# An antibody Fv against an archaeal heavy-metal-associated domain

The starting design was a 225-residue antibody Fv, modelled with its heavy chain along a helical face of an archaeal heavy-metal-associated domain-containing protein and its light chain reaching beyond the helix end.

Target: MKNVILKVEGMHCKSCEIILKEELENISGVVNVIPNHKKDIIELNFNGSNETLNVVRALIIKEGYKI

Starting Fv: VH: QVQLVQSGAEVKKPGSSVKVSCKASGYTFTHYSINWVRQAPGQGLEWMGRVNVLTGKTDYAEKFKKRVTITADKSTSTAYMELSSLRSEDTAVYYCARRNYDLNGLAYWGQGTLVTVSS VL: EIVLTQSPDFQSVTPKEKVTITCSANSAIFYLYWYQQKPDQSPKLWVHGTSKLASGVPSRFSGSGSGTDFTLTINSLEAEDAATYYCHHKYNSFWTFGGGTKVEIK

Computed backbone of the complex, before any changes:
């Protein structure tokens, strides 16, 4: 189990946080995502590899957020 | 108290369509996708697809994607699943379900809607 | 695609005895969920994250496993535990269920 904090800009509302959490937690190897739009971060708990992190980052960018 | 209340049972003829509704209450409807899962009599569970209520984006299981349409109406807090070109093997109980925020499993389920397809 | 194979399809067990249900994936997966379903009821989330019991689930239940092999155990069967149990896996945006294991009281 790894824990990583990612800087994620562009989450401006609670709905944005919750939807992003749902989509990221559907990625294989992602256990839990704790977003905080007020701090522009997400906390990621996962069992995957660096490839899992690459998939996570790609999804965040695809959804229109800036890392 | 999260609730998902589904429309009533339906009897349909082969070749027709059915549209099942799922009325959500007790939470902000746009915060969670609505998933649809069916269960034929005496059989296991099959995930059919989901709609992201905020954006309208859908994801469908390959088996159903040519015949299923899942939608959401934000103004009524209601999701819909429409299955077309019905066959007898589509006889099943259809459930809507929503994830739990912390657990990512389907923690909230509608009561189920029996759809019977017979001639 | 991931296929989940549950075993056994059913078991009839004397009260207070141990029940073991297995779920095998056709390739390695990170997590497994378990659902309990009683006749004429909607499924209930029972175990998440392979081993974490959902709220209200009695401590006689436990989940374990990794890779391709996962287990749901009832240490001492109670009458209210008679139900069908389904394993469940999510992969990206697609979810699959095992075929189910029906547990009956002997």
């Amino acid at each position: 189990m790894k824990n990583v904090i990612l800087k994620v800009e562009g989450m401006h509302c609670k709905s944005c946080e919750i939807i992003l959490k749902e989509e990221l937690e559907n990625i294989s190897g992602v256990v839990n995502v704790i977003p905080n739009h007020k701090k522009d971060i997400i906390e990621l708990n996962f069992n995957g590899s660096n490839e899992t992190l690459n998939v996570v980052r790609a999804l965040i960018i695809k959804e229109g957020y800036k890392i | 108290q999260v609730q998902l209340v589904q429309s009533g049972a339906e009897v349909k003829k082969p070749g027709s369509s059915v549209k099942v509704s799922c009325k959500a209450s007790g939470y902000t409807f746009t915060h969670y996708s609505i998933n649809w899962v069916r269960q034929a009599p005496g059989q296991g569970l099959e995930w059919m697809g989901r709609v992201n209520v905020l954006t309208g984006k859908t994801d469908y299981a390959e088996k159903f994607k040519k015949r299923v349409t899942i939608t959401a109406d934000k103004s009524t807090s209601t999701a819909y699943m429409e299955l077309s070109s019905l066959r007898s093997e589509d006889t099943a109980v259809y459930y809507c379900a929503r994830r739990n925020y912390d657990l990512n499993g389907l923690a909230y389920w509608g009561q189920g809607t029996l759809v019977t397809v017979s001639s | 695609e991931i296929v989940l194979t549950q075993s056994p399809d059913f078991q009839s067990v004397t009260p207070k005895e141990k029940v073991t249900i297995t779920c095998s994936a056709n390739s390695a997966i990170f997590y497994l969920y378990w659902y309990q379903q009683k006749p004429d009821q909607s499924p209930k989330l029972w175990v998440h994250g392979t081993s974490k019991l959902a709220s209200g689930v009695p401590s006689r239940f436990s989940g374990s496993g990794s890779g391709t092999d996962f287990t749901l155990t009832i240490n001492s069967l109670e009458a209210e535990d008679a139900a069908t149990y389904y394993c469940h896996h999510k992969y990206n945006s697609f979810w699959t269920f095992g075929g189910g294991t029906k547990v009956e009281i002997k």

Numbering is sequential within each chain; H: marks heavy-chain residues, L: light-chain residues, and target residues have no prefix. However believable they look, all structures and binding effects here were computed, not measured.

H:His31 hydrogen-bonded to Ser15, H:Tyr32 and H:Tyr101 flanked Ile18, and H:Leu54 covered Ile19. Further along, H:Ser33 hydrogen-bonded to Glu22 and H:Arg99 formed a salt bridge with Glu25. The light chain met Asn26, Ser28, Gly29, Val31 and Asn47. Each mutant was built on, and compared with, the baseline, meaning the best design up to that point.

## The rim of the site

L:S93A, in CDR-L3, underperformed the starting design in silico. The serine had no persistent target contact, yet the alanine mutant could not be placed reliably, so the contacts offered no explanation.

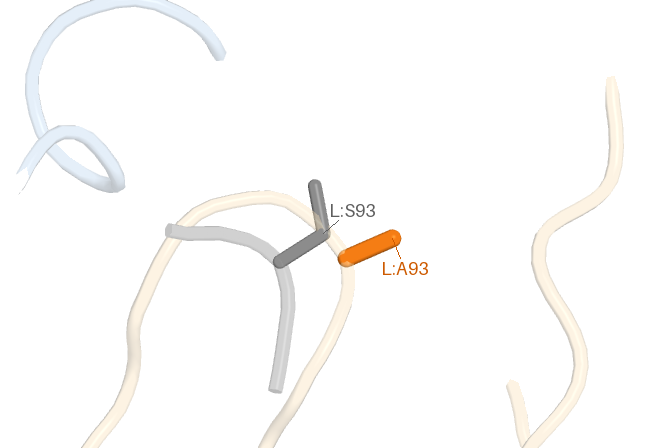
L:S93A, with no target residue near enough to draw; close-ups show old side chains in gray, new ones in orange and target residues in blue. These views use one predicted model apiece and draw its polar contacts as dashes; the text counts only contacts that most of the models share.

H:T55F outperformed the baseline in silico and took its place. Threonine at this CDR-H2 position had made no lasting contact, whereas phenylalanine just grazed Tyr65. Its longer reach may have helped, though so light a touch was thin evidence.

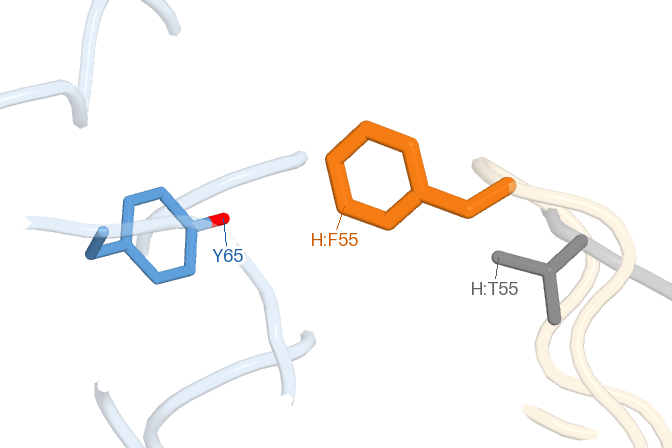
H:T55F beside target Tyr65.

## Around Ser15, Ile18 and Ile19

The pair H:Y32W/H:L54V underperformed badly in silico. H:Tyr32 had rested on Ile18, and H:Leu54 on Ser15, Cys16 and Ile19; the mutant had no dependable pose. Tryptophan might have crowded the helix, or valine fallen short of it, but the two effects could not be separated.

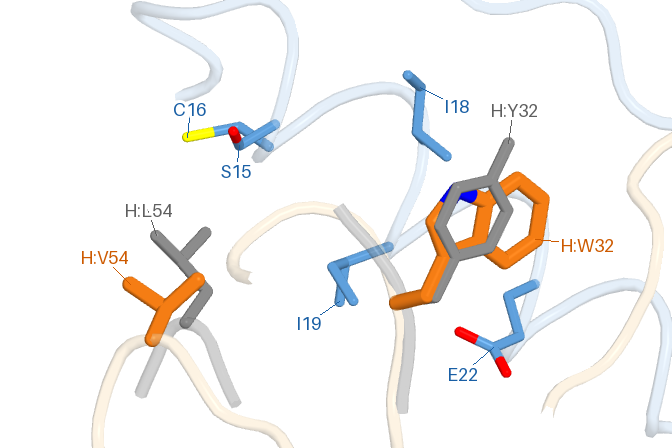
H:Y32W/H:L54V on the baseline pose, with Ser15, Cys16, Ile18, Ile19 and Glu22.

With H:H31D in CDR-H1, the design outperformed the baseline in silico, and the replacement was kept. Aspartate preserved histidine's hydrogen bond to Ser15 and its packing on Ile18, while giving up the packing against Ser15. A compact carboxylate plausibly made a better partner for the serine hydroxyl.

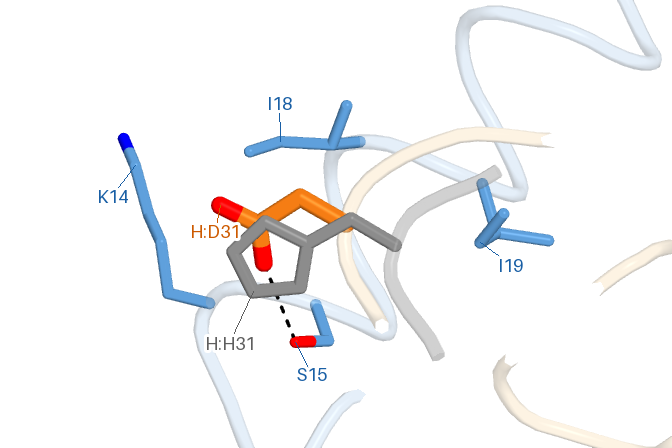
H:H31D near Lys14, Ser15, Ile18 and Ile19.

H:Y101F/L:F30S/L:Y91F underperformed by a wide margin in silico. H:Tyr101 had lain against Ile18 and Lys21, its backbone hydrogen-bonding to the lysine. L:Phe30 had covered Ser28, Gly29, Asn47 and Gly48, and L:Tyr91 had touched Ser28. No credible pose remained. Losing the L:Phe30 ring was the most drastic chemical change, but either missing tyrosine hydroxyl could also have mattered.

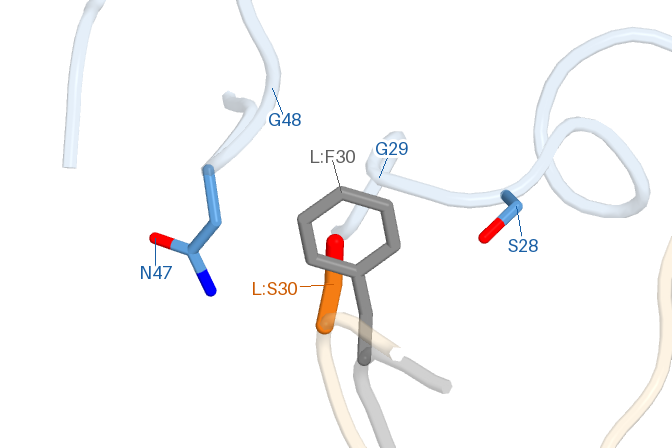
The L:F30S replacement with Ser28, Gly29, Asn47 and Gly48.

H:D31V fell far short in silico, heavily underperforming the baseline. Aspartate had bonded to Ser15 and leaned on Ile18, while the valine mutant's placement was uncertain. Histidine and aspartate can both hydrogen-bond through their side chains and valine cannot, suggesting that this position needed a polar partner for Ser15.

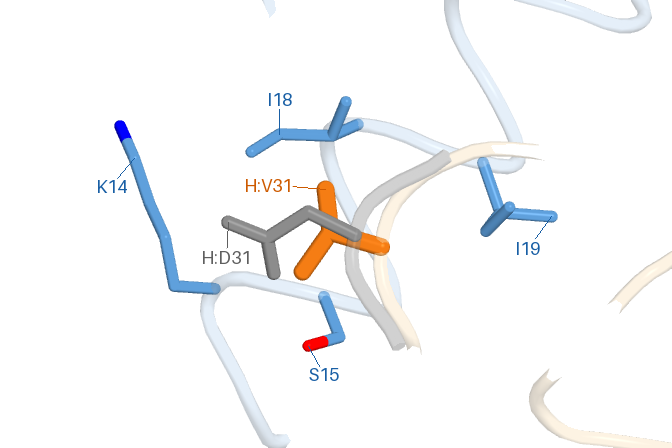
H:D31V on the baseline pose, with Lys14, Ser15, Ile18 and Ile19.

Next door, H:Y32V also underperformed severely in silico. Tyrosine's packing on Ile18 gave way to an unresolved pose. A short, branched side chain probably could not replace the ring's flat surface, so hydrophobicity alone seemed insufficient.

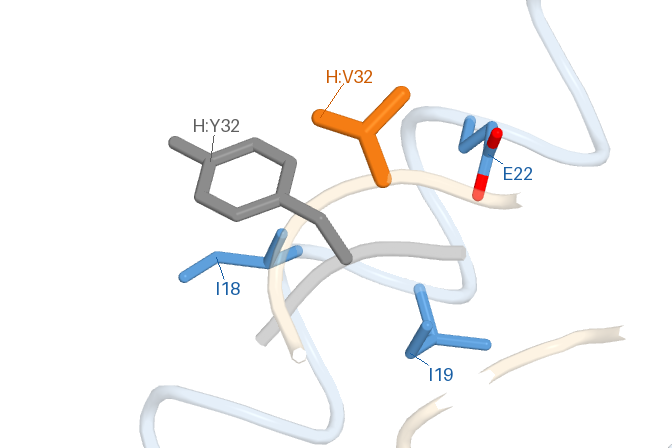
H:Y32V with Ile18, Ile19 and Glu22.

H:Y101D, in CDR-H3, underperformed sharply in silico. The tyrosine had covered Ile18 and Lys21, and the mutant yielded no trustworthy complex. Although aspartate could in principle pair with lysine, the position more likely needed a broad surface against the isoleucine and the lysine's hydrocarbon stem.

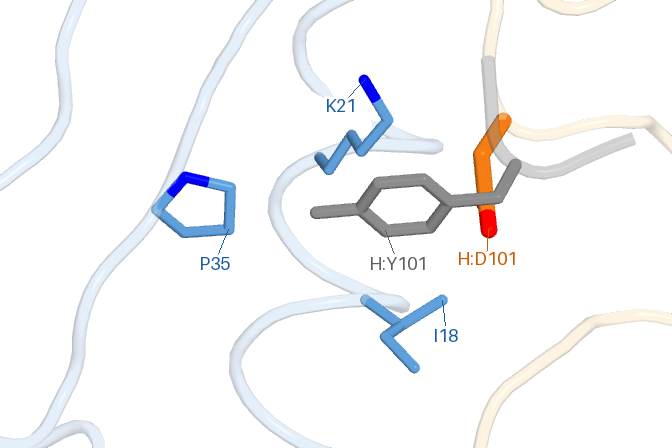
H:Y101D on the baseline pose, with Ile18, Lys21 and Pro35.

## The helix end at Glu25 and Asn26

In silico, H:N104D/L:Y31G/L:N92S underperformed the baseline. H:Asn104 had hydrogen-bonded to the Glu25 backbone; aspartate still packed against Glu25 but lost that bond and brought two negative charges together. Glycine erased L:Tyr31's contact with Gly29 and its bond to the Val30 backbone. L:Ser92 gained a backbone-to-backbone bond with Asn26, which asparagine had only brushed. Repulsion and the missing ring were both plausible costs, though neither was isolated.

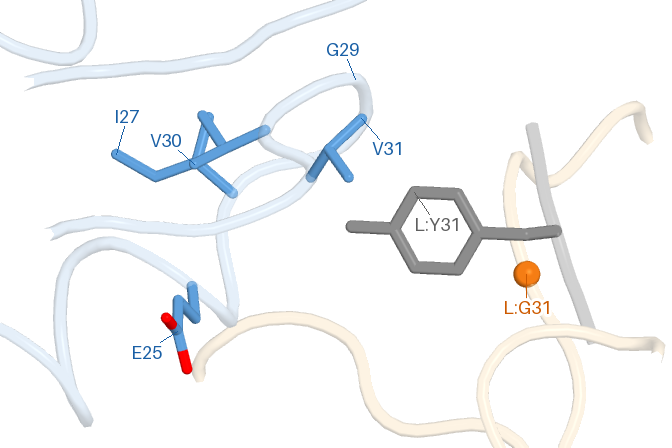
The L:Y31G replacement with Glu25, Ile27, Gly29, Val30 and Val31.

The CDR-L3 mutant L:K90Y greatly underperformed in silico. Lysine had hydrogen-bonded to Asn26, and with tyrosine the complex could not be modelled with confidence. A rigid ring presumably could not deliver a donor to the spot the flexible lysine reached.

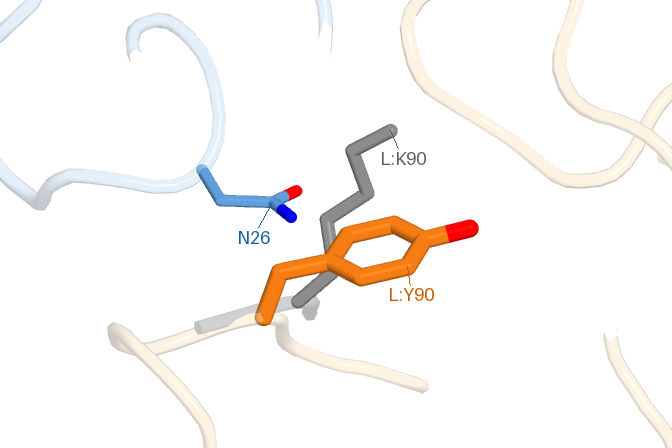
L:K90Y beside Asn26.

H:R99L was another large underperformer in silico. Arginine had packed on Glu22 and formed a salt bridge with Glu25, despite sitting near the like-charged Lys21. Leucine left no convincing pose, probably because it offered these acidic neighbours neither charge nor hydrogen bonds.

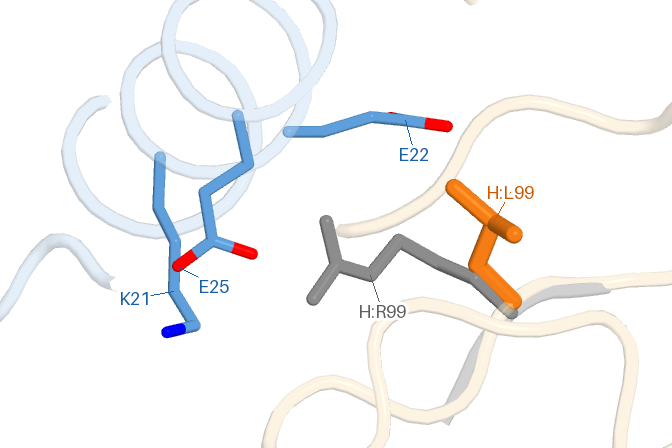
H:R99L on the baseline pose, with Lys21, Glu22 and Glu25.

## CDR-H2, CDR-L3 and the base of CDR-H3

H:L54H/H:K57N/L:N92G outperformed the baseline in silico, and all three replacements were carried forward. H:His54 retained only Ile19 among leucine's contacts, H:Asn57 gave up lysine's salt bridge with Glu63, and L:Gly92, like asparagine, barely met the target.

The pose shifted, however. H:Phe55 settled onto Ile19 and Glu23, and H:Asp31 packed against Ser15. Meanwhile H:Thr30 lost its bond to Ser15, and H:Asn52 lost its bond to Glu23 and its contact with Ile19. The new seating may have outweighed those losses, but no single replacement could be credited.

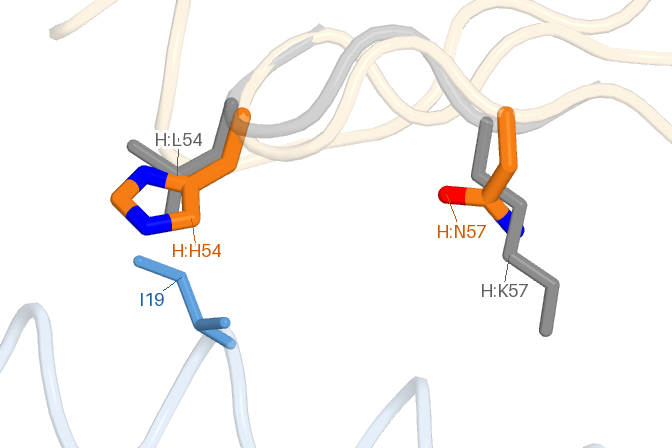
H:L54H/H:K57N with Ile19, the previous binder laid onto the mutant's pose.

H:L106F outperformed in silico too, becoming the new baseline. Neither leucine nor phenylalanine made sustained target contact, and H:Arg99 stopped packing against Lys21. An indirect effect on CDR-H3 was conceivable, but the contacts did not establish one.

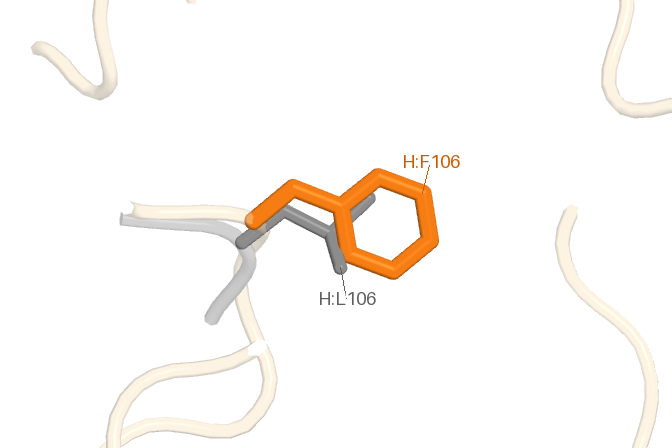
H:L106F, with no target residue close enough to draw.

## Around Glu22

Combining H:S33K/H:R50F produced a mutant that underperformed drastically in silico. H:Ser33 had held Glu22 through both backbone and side chain, while H:Arg50 had skimmed Glu22 and Asn26. No reliable pose emerged. Lysine's charge looked suitable, but its length may not have fitted, and the arginine's charge disappeared at the same time.

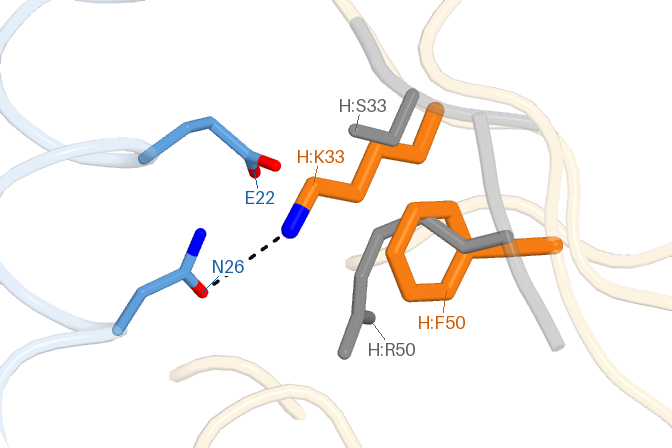
H:S33K/H:R50F with Glu22 and Asn26.

H:S33F, tested alone, underperformed by a large margin in silico. Both bonds to Glu22 vanished, and the ring lay on Ile19 in a shifted pose. H:Phe55 lost Ile19, while L:Lys90 and L:Ser93 lost their contacts with Asn26. Together with the lysine mutant, this suggested room for only a small polar residue.

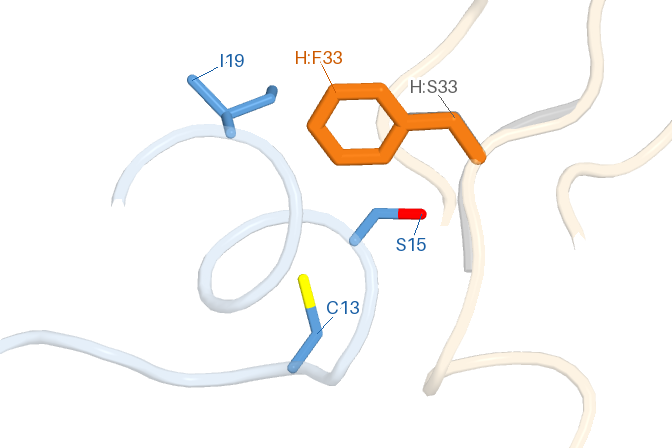
H:S33F with Cys13, Ser15 and Ile19, the previous binder laid onto the mutant's pose.

For H:T30P/H:Y32K, the result was steep underperformance in silico. Threonine had only grazed Ile19, tyrosine had covered Ile18, and the mutant could not be positioned with any certainty. Proline may have distorted CDR-H1, although this was also another mutant that fared poorly without H:Tyr32.

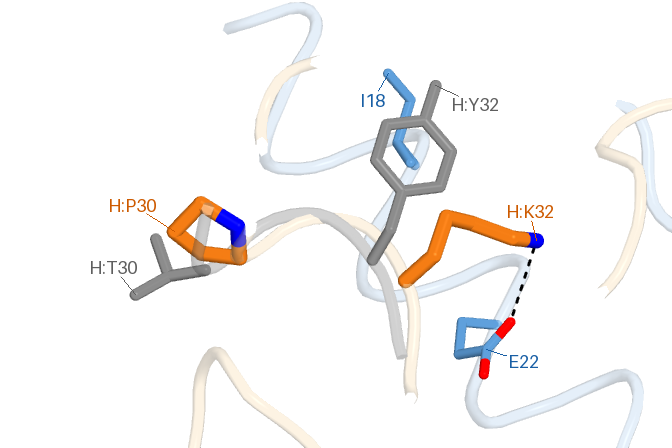
H:T30P/H:Y32K with Ile18 and Glu22.

## Peripheral positions in CDR-H2, CDR-L2 and CDR-L3

H:N52S/L:A54V outperformed the baseline in silico, and both replacements stayed. Neither position held a steady target contact before or after. Elsewhere, H:Asn104 gained a hydrogen bond to Lys21, hinting at a subtle loop adjustment that could not be assigned to either replacement.

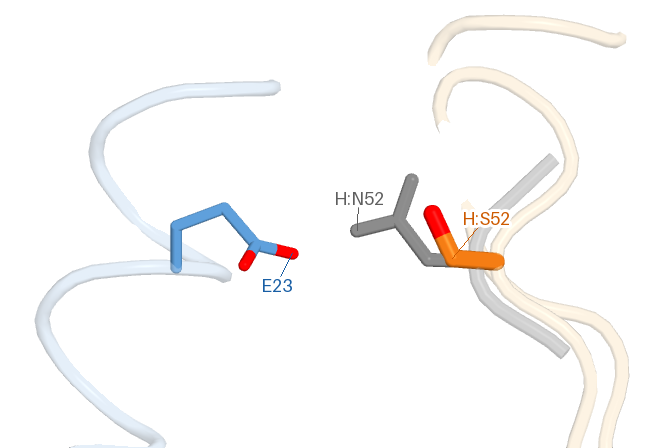
The H:N52S replacement near Glu23.

L:G92S performed about level with the baseline in silico and was not adopted. Glycine had lightly touched Glu25 and Asn26, whereas serine hydrogen-bonded to the Asn26 backbone. The added bond brought no evident gain, perhaps because it merely replaced one to water.

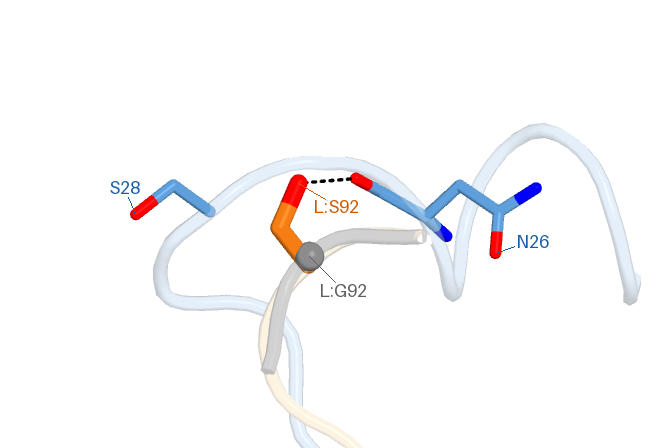
L:G92S with Asn26 and Ser28.

## The interface as a whole

The best design carried H:H31D/H:N52S/H:L54H/H:T55F/H:K57N/H:L106F/L:A54V/L:N92G. It far outperformed the starting Fv in silico, with a confidently predicted interface.

Final Fv: VH: QVQLVQSGAEVKKPGSSVKVSCKASGYTFTDYSINWVRQAPGQGLEWMGRVSVHFGNTDYAEKFKKRVTITADKSTSTAYMELSSLRSEDTAVYYCARRNYDLNGFAYWGQGTLVTVSS VL: EIVLTQSPDFQSVTPKEKVTITCSANSAIFYLYWYQQKPDQSPKLWVHGTSKLVSGVPSRFSGSGSGTDFTLTINSLEAEDAATYYCHHKYGSFWTFGGGTKVEIK

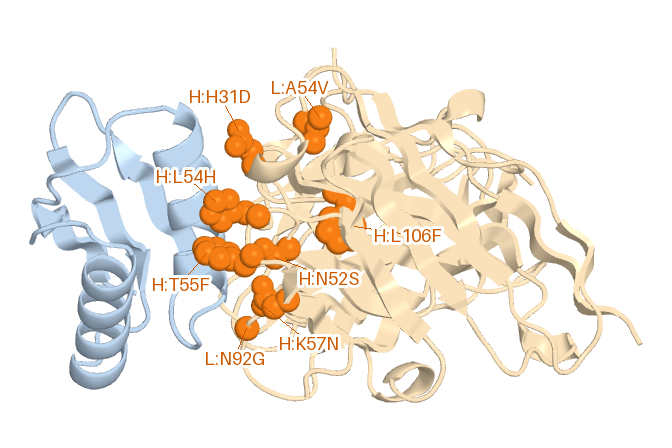
The final complex, with the target in pale blue, the binder in pale orange and side chains that differ from the start as orange spheres.

The predictions favored a polar partner for Ser15, best supplied by H:Asp31, and broad rings over the helix's hydrophobic patch: H:Tyr32 and H:Tyr101 on Ile18, with H:His54 and H:Phe55 on Ile19. At the acidic stretch they favored the small H:Ser33 bonding to Glu22, alongside salt bridges from H:Arg50 to Glu22 and from H:Arg99 to Glu25.

Around the helix end, the preferred model used flexible or neutral hydrogen bonders, with L:Lys90 engaging Asn26 and the Glu25 backbone, H:Asn104 engaging Lys21 and Asn32, and L:Ser93 resting on Asn26. L:Phe30 and L:Tyr31 supplied aromatic cover at Val31, though they were only tested in combinations.

The predictions argued against bulk at H:Ser33, short side chains in place of H:Tyr32 or H:Tyr101, and hydrophobic or aromatic substitutes for H:Asp31, H:Arg99 or L:Lys90. Extra negative charge beside Glu25 also looked unfavorable, on weaker evidence. They mostly favored preserving these central contacts while varying the surrounding positions, particularly in CDR-H2.